Variants of a minibinder against a thioredoxin-like fold protein

The target was a thioredoxin-like fold domain-containing protein from Gammaproteobacteria.

Its sequence was: MKITLVKKIKLDGSHCKKCEEVQQKLEATGQIDLIDEVLIADERDPSSQGMEIASLFNVDRAPFFLVERDGEAPEIHTVYFKFVKEVLNQKTREEDESKEILNDNPDLDFL

The starting minibinder was: GLEEAIELLKKIAKGEYSAKESAAIFEEILETVDITDPDILKKAIAAVSVLPRKLKKMFAAHLFRAARKRSKEKRKKIFEEIKKLLN

Co-folded model of the target and the binder:
Amino acid sequence: MKITLVKKIKLDGSHCKKCEEVQQKLEATGQIDLIDEVLIADERDPSSQGMEIASLFNVDRAPFFLVERDGEAPEIHTVYFKFVKEVLNQKTREEDESKEILNDNPDLDFL
Amino acid sequence: GLEEAIELLKKIAKGEYSAKESAAIFEEILETVDITDPDILKKAIAAVSVLPRKLKKMFAAHLFRAARKRSKEKRKKIFEEIKKLLN
Repeated sequence: MKITLVKKIKLDGSHCKKCEEVQQKLEATGQIDLIDEVLIADERDPSSQGMEIASLFNVDRAPFFLVERDGEAPEIHTVYFKFVKEVLNQKTREEDESKEILNDNPDLDFL
Repeated sequence: GLEEAIELLKKIAKGEYSAKESAAIFEEILETVDITDPDILKKAIAAVSVLPRKLKKMFAAHLFRAARKRSKEKRKKIFEEIKKLLN
């Protein structure tokens, strides 16, 4: 499974606010490590790969996730919580089956 | 060649292959056919357009990956043809 995050650069050269918010959530949760590629949809350059992908799939918002699975059509996800539930949880389970992970968190997770 | 690729696509349309076998055939076709040639691409898209929606989308996925490796001008033309398969 390959996951691409597409972030928008606005005409003034700044990143979109929603893209920054989603980036921060991915970083805070460690989910950024599950993202294989980041592409830019630059509004000043219609030929940027993010803009081309958005046009190809008729995506009208940013950020979005492109999910590629072997032998399947690409999927577009524009809703962070749904993407986490349907895609990142699946990718995490597949990786956890292959690895031991030391949990060094001292919180109250005794359940 | 293209003629061999079209014959394989016709067999897929008749249901002669499983979905897994069809995916492998799509990849082989895209490795051997020059997708940057507009006439070749148009003929391949026409042959794929008669497939069930699941198989059209699968071919579109393989074509999308192959197109990303090309120059911007060639990629744009290929993406326009992919749109026909995706609706």

Every structure here was modeled, and every verdict on binding was predicted from the modeled interface rather than measured.

The first mutant was p.Lys83Ser. In the starting design, which served as the parent, Lys83 of binder helix 5 hydrogen-bonded to the target's Ser55 and rested against its Leu56. The mutation was predicted to be tolerated, with no real change, and the parent stayed. Serine only grazed Leu56, while binder Arg68 gained a salt bridge to target Glu68. The bonds to Ser55 were apparently dispensable, or their loss was offset.

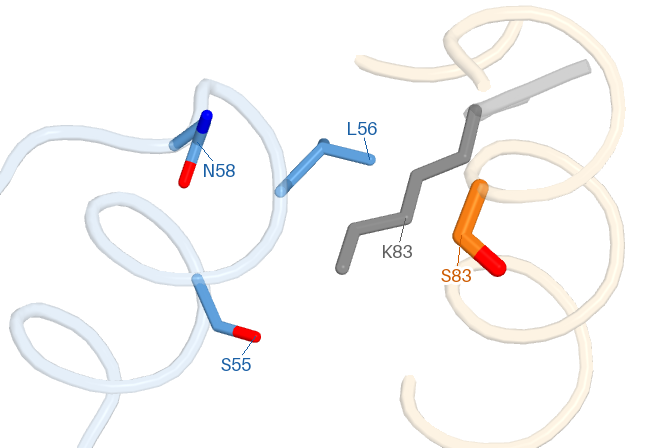
Binder p.Lys83Ser is shown with the old side chain in gray, the new one in orange, and target Ser55, Leu56 and Asn58 in blue. Only one of the repeated predictions is pictured each time, with dashes for its possible hydrogen bonds; a bond that most other predictions lack is treated as absent in the text.

Next came p.Met58Tyr + p.Arg68Tyr + p.Lys83Ser. On binder helix 4, Met58 had touched target Gly71, and Arg68 had formed a salt bridge with target Glu37 and a hydrogen bond with Gln49. Lys83 had held target Ser55 and Leu56. This mutant scored far below the parent and could not be placed reliably on the target. Since the serine had been tolerated alone, suspicion fell on one or both bulky tyrosines.

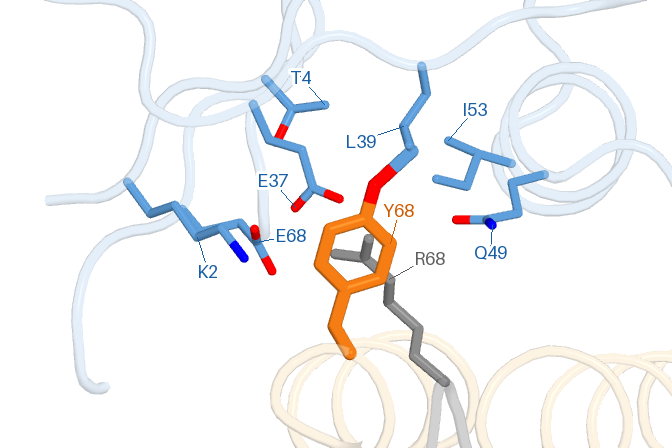
Binder p.Arg68Tyr appears with target residues including Lys2, Glu37 and Gln49.

The mutant p.Phe64Met + p.Arg65Asn + p.Arg68Glu altered one face of helix 4. Phe64 had sat among the target's Ile53, Leu56, Phe57 and Leu66, while Arg65 and Arg68 had paired with target Glu68 and Glu37, respectively. The combination was predicted to be severely damaging. No dependable binding arrangement emerged, plausibly because an aromatic anchor and the positive charges facing those glutamates disappeared together.

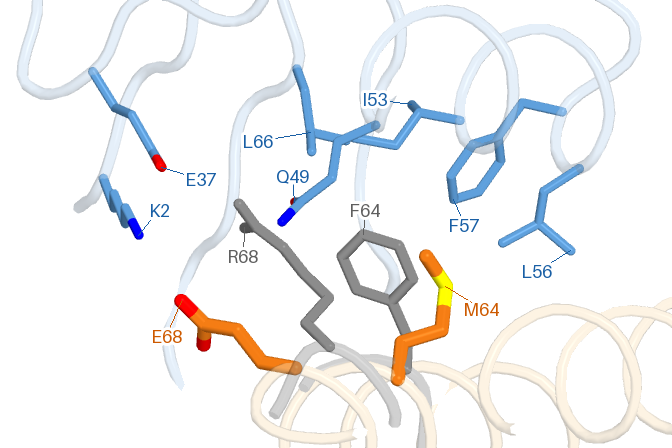
Binder p.Phe64Met + p.Arg68Glu is laid onto the parent's pose, near target Glu37, Ile53, Leu56 and Phe57.

In p.Ala19Gly + p.Lys57Glu + p.Phe79Leu, the mutations fell on helices 2, 4 and 5. Ala19 had lacked a stable partner, Lys57 had brushed target Ala73, and Phe79 had leaned on target Glu52 and Leu56. This mutant came out ahead in the prediction and became the parent. Leu79 kept the phenylalanine's partners, while Gly19 and Glu57 skimmed the target loop spanning Asp70 to Pro74. Binder Lys20 and Lys54 now reached that loop, and Arg75 bonded to the backbone of target Ser47, although binder Leu86 lost its packing. The binder may have settled more favorably, but no single mutation could take the credit.

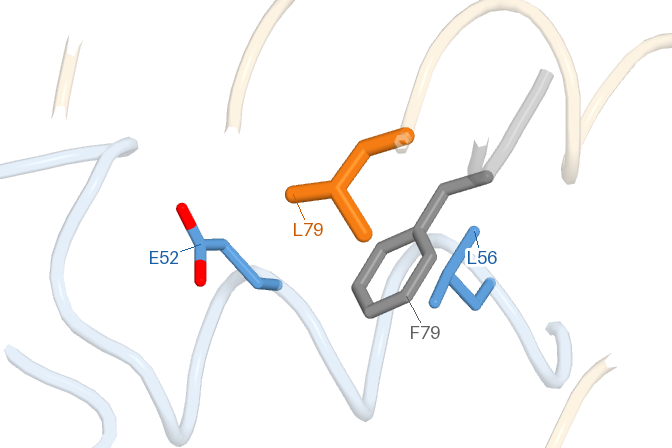
Binder p.Phe79Leu is drawn beside target Glu52 and Leu56.

Then came p.Met58Gly + p.Phe64Asn + p.Lys72Leu. In the new parent, Met58 lay against target Gly71 and Glu72, Phe64 against target Ile53 and Leu56, and Lys72 hydrogen-bonded to target Ser47. The prediction put this mutant far behind, and its position on the target was uncertain. Lost hydrophobic packing was a likely cause, and glycine may also have loosened helix 4.

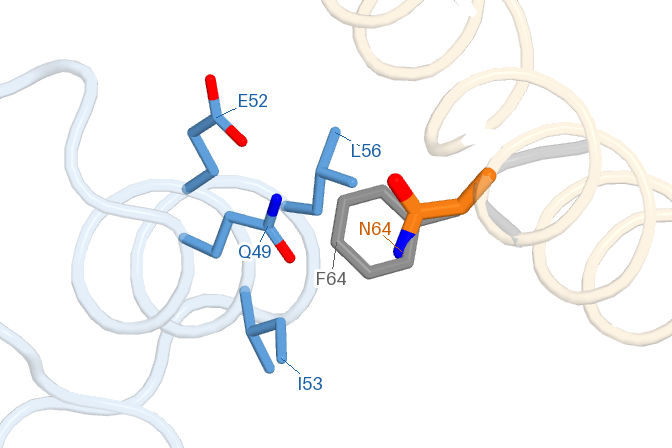
Binder p.Phe64Asn is overlaid on the parent's pose, with target Gln49, Glu52, Ile53 and Leu56.

The mutation p.Lys20Arg replaced a helix 2 lysine that rested on target Asp70. It scored level with the parent and was not kept. Arginine preserved the contact and added a salt bridge to Asp70, but such pairs often yield little when water competes for both charges.

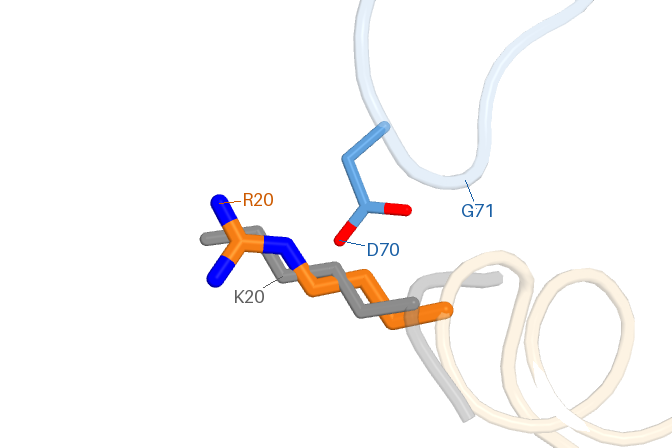
Binder p.Lys20Arg is seen with target Asp70 and Gly71.

With p.Lys54Leu, the change fell on a helix 4 lysine touching target Ala73. The mutant scored below the parent. Leucine still met Ala73, but binder Lys20 lost its contact with target Asp70. Perhaps this position favored a polar side chain that could also face water.

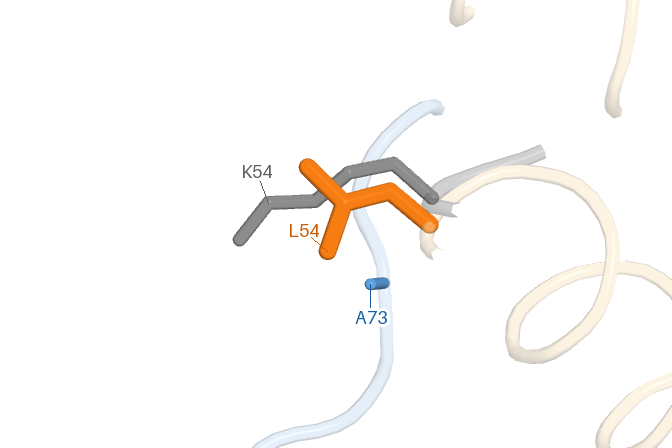
Binder p.Lys54Leu is shown next to target Ala73.

The mutation p.Ala61Tyr enlarged a helix 4 residue that sat against target Pro74. It was predicted to be tolerated but no better, so alanine stayed. Tyrosine retained Pro74, reached the target's Phe57, Leu66 and Glu68, and hydrogen-bonded to that glutamate. There was evidently room for a ring, though the contacts did not explain why it brought no gain.

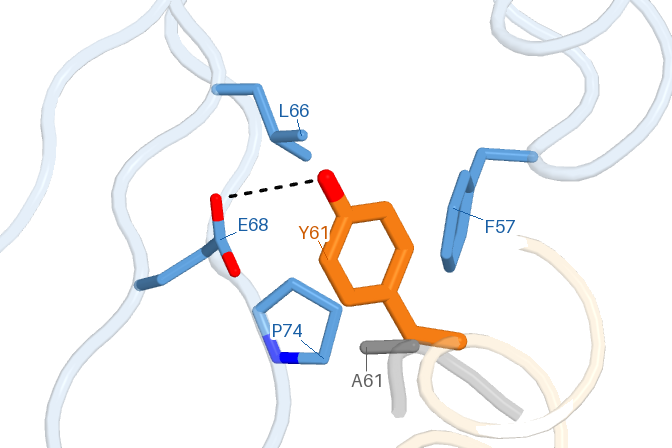
Binder p.Ala61Tyr appears among target Phe57, Leu66, Glu68 and Pro74.

The next mutant was p.Met58Tyr + p.Arg68Glu + p.Arg75Lys. Met58 had touched target Gly71 and Glu72, Arg68 had engaged target Glu37, Leu39 and Gln49, and Arg75 had linked target Glu52 and the Ser47 backbone. It came out behind in the prediction. Tyr58 kept the methionine's partners, and Lys75 kept the salt bridge to Glu52 but not the backbone bond. The binder's new Glu68 lost the arginine's contacts and sat near target Glu37, making repulsion a plausible, though not isolated, cause.

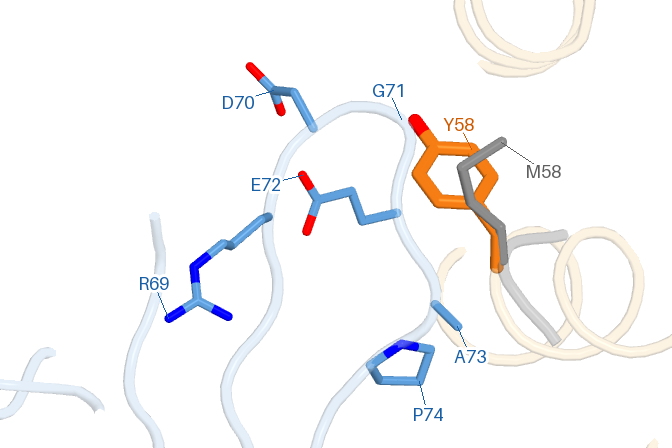
Binder p.Met58Tyr is drawn with the target stretch from Arg69 to Pro74.

The mutation p.Arg70Tyr lay in a binder loop, where arginine had made no lasting contact with the target. It was predicted to be advantageous and was carried forward. Tyrosine made no lasting contact either. Elsewhere, binder Glu57 settled onto target Pro74, and binder Arg75 lost its packing against target Glu52 while keeping the salt bridge. These shifts offered no clear explanation, so the effect may have been indirect.

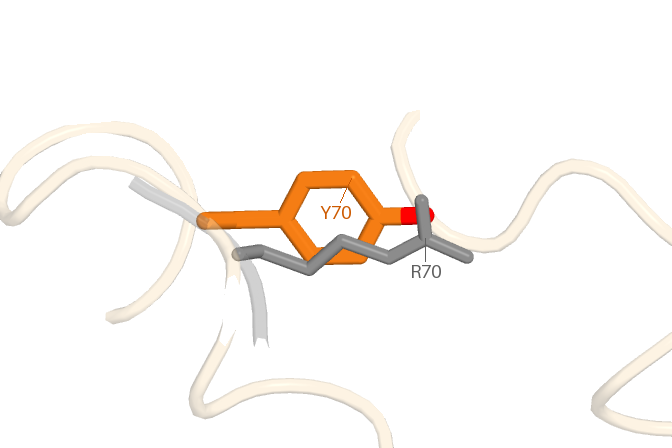
Binder p.Arg70Tyr is shown with no target residue near enough to draw.

With p.Arg75Glu, the charge was reversed on the helix 5 residue that paired with target Glu52 and bonded to the Ser47 backbone. The result scored far below the parent. Glutamate merely brushed target Gln49, and binder Ala61 and Lys72 lost their packing on target Pro74 and Ser47, respectively. Attraction to Glu52 had probably turned into repulsion.

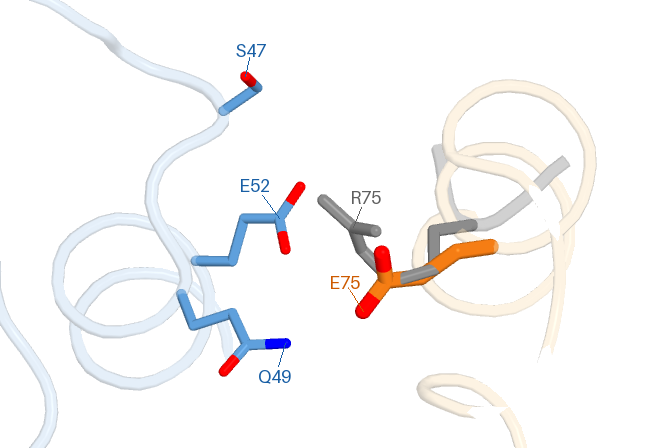
Binder p.Arg75Glu is seen with target Ser47, Gln49 and Glu52.

The mutation p.Arg65Lys concerned an arginine that reached across the target's strands, forming salt bridges with Glu37 and Glu68, hydrogen-bonding to Thr4 and lying against Lys2. In the prediction, this mutant fell behind. Lysine held on to target Glu68 alone. Positive charge was seemingly not enough, since arginine's broad guanidinium group can span partners that lysine's compact amine cannot.

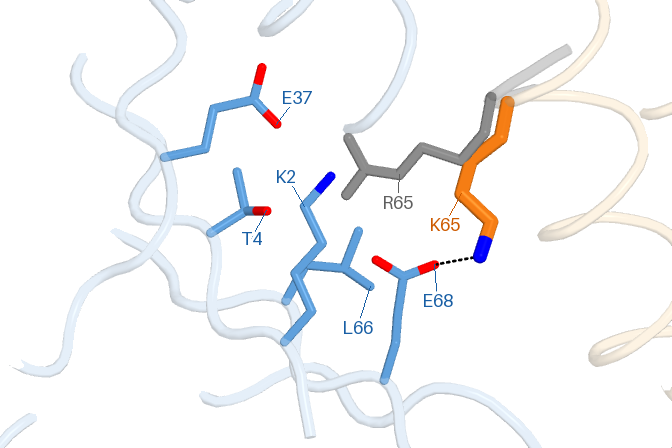
Binder p.Arg65Lys appears with target Lys2, Thr4, Glu37, Leu66 and Glu68.

Next, p.Ile82Ala shortened a helix 5 side chain that pressed on target Leu56. The mutant scored far above the parent and replaced it. Alanine hardly reached Leu56, but binder Ala60 now packed there, while binder Phe64 no longer did. The binder's Arg75 and Leu86 also regained packing on target Glu52 and Phe57, respectively. Removing bulk may have let the helices seat better, helped perhaps by alanine's preference for helical structure.

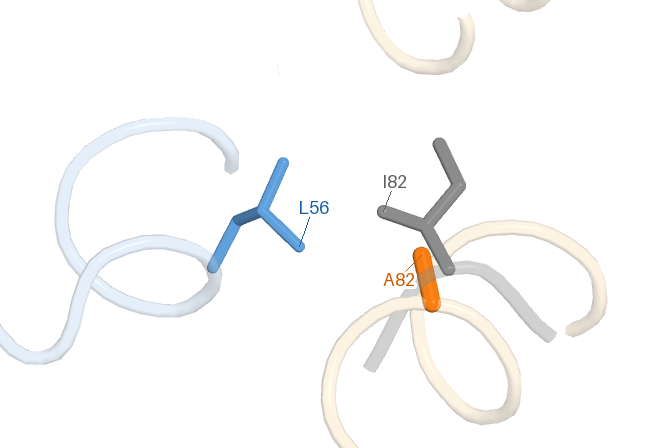
Binder p.Ile82Ala is drawn beside target Leu56.

The mutation p.Lys54Glu returned to the lysine lying against target Ala73. The prediction was essentially unchanged, and the parent stayed. Glutamate kept the same contact. Given the earlier result with leucine, polarity seemed to matter more here than the sign of the charge.

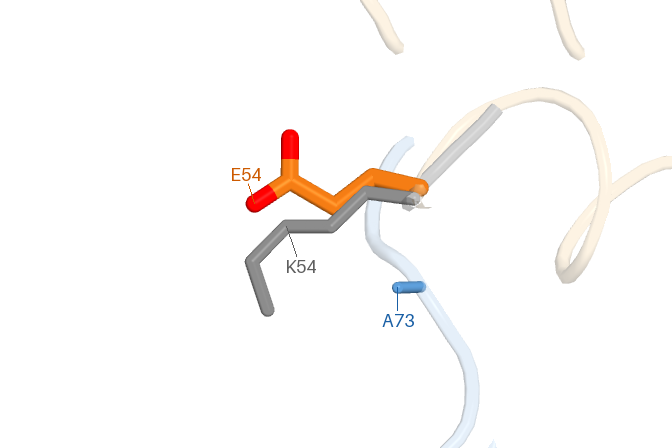
Binder p.Lys54Glu is shown with target Ala73.

In p.Lys54Tyr + p.Lys72Gly + p.Leu86Phe, the lysines had touched target Ala73 and Ser47, respectively, and Leu86 had rested on target Phe57 with a backbone hydrogen bond to Asn58. The set was predicted to be damaging. Tyr54 only grazed Ala73, Gly72 had no stable partner, and Phe86 just skimmed target Leu56. Binder Glu27 also came near the like-charged target Asp70. Several loosened contacts probably added up, despite new ones to target Gly71.

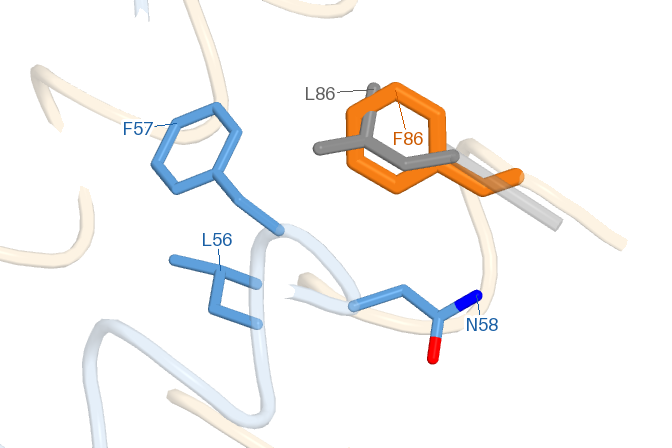
Binder p.Leu86Phe is seen with target Leu56, Phe57 and Asn58.

The mutation p.Arg65Val put a short, nonpolar residue in place of the arginine joining target Thr4, Glu37 and Glu68. It came out far behind in the prediction. Valine touched target Glu68 and Pro74 without any polar bonds, and the binder shifted, its Lys20, Lys54 and Glu57 losing their packing on the target loop. Together with the milder loss from lysine, this suggested that the arginine's network helped position the whole binder.

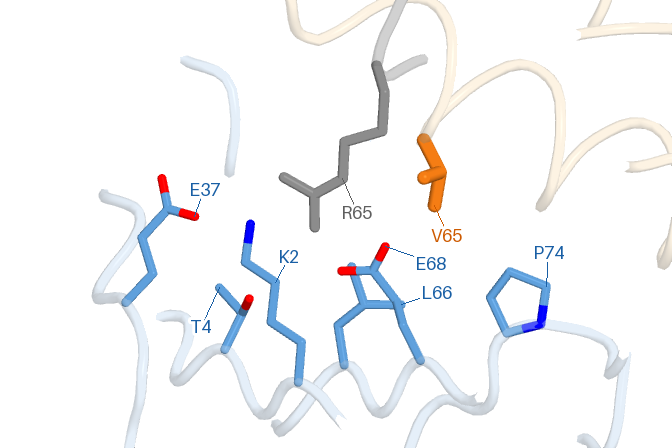
Binder p.Arg65Val appears with target residues including Thr4, Glu37, Glu68 and Pro74.

With p.Arg68His, the residue replaced was the arginine that paired with target Glu37 and hydrogen-bonded to Gln49. This mutant scored below the parent. Histidine kept Gln49 but lost the salt bridge, and binder Lys20 slipped off target Asp70. Being shorter and mostly uncharged, histidine was presumably a poor partner for Glu37.

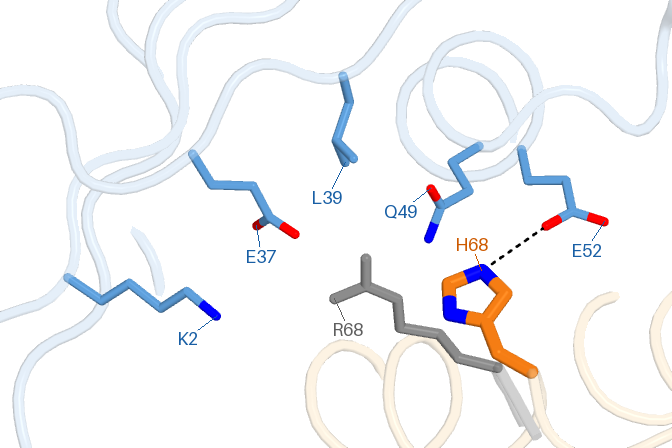
Binder p.Arg68His is drawn with target residues including Glu37, Leu39 and Gln49.

The best design overall carried p.Ala19Gly + p.Lys57Glu + p.Arg70Tyr + p.Phe79Leu + p.Ile82Ala. It came out far ahead of the start in the prediction, with a confidently modeled interface.

Its sequence was: GLEEAIELLKKIAKGEYSGKESAAIFEEILETVDITDPDILKKAIAAVSVLPRKLKEMFAAHLFRAARKYSKEKRKKILEEAKKLLN

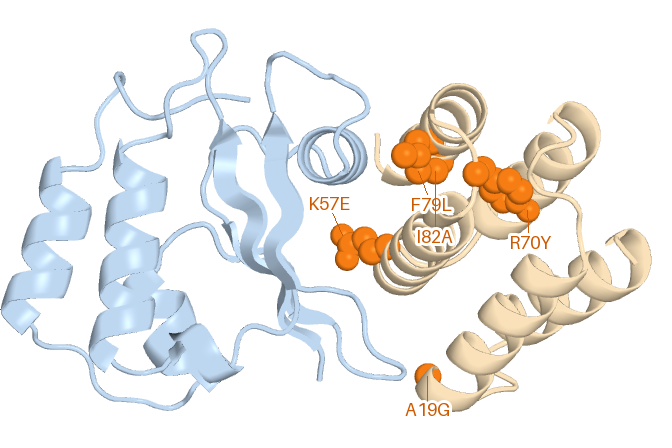
The whole final complex shows the target in pale blue, the binder in pale orange, and side chains that differ from the start as orange spheres.

What the predictions favored, above all, was arginine facing the target's glutamates: binder Arg65 at Glu37 and Glu68, binder Arg68 at Glu37, and binder Arg75 at Glu52. Beside these, binder Phe64 supplied hydrophobic packing on target Leu39 and Ile53, although it was replaced only in combinations. Near target Leu56, alanine suited binder position 82 much better than isoleucine. Binder position 54 accepted either charge, and Tyr70 helped without a steady target contact.

Extra contacts at binder positions 20 and 61 earned no clear predicted benefit, and position 83 did not need its lysine. The changes to avoid were shortening, neutralizing or reversing the key arginines, putting leucine at binder position 54, and stripping several contacts from helix 4 at once.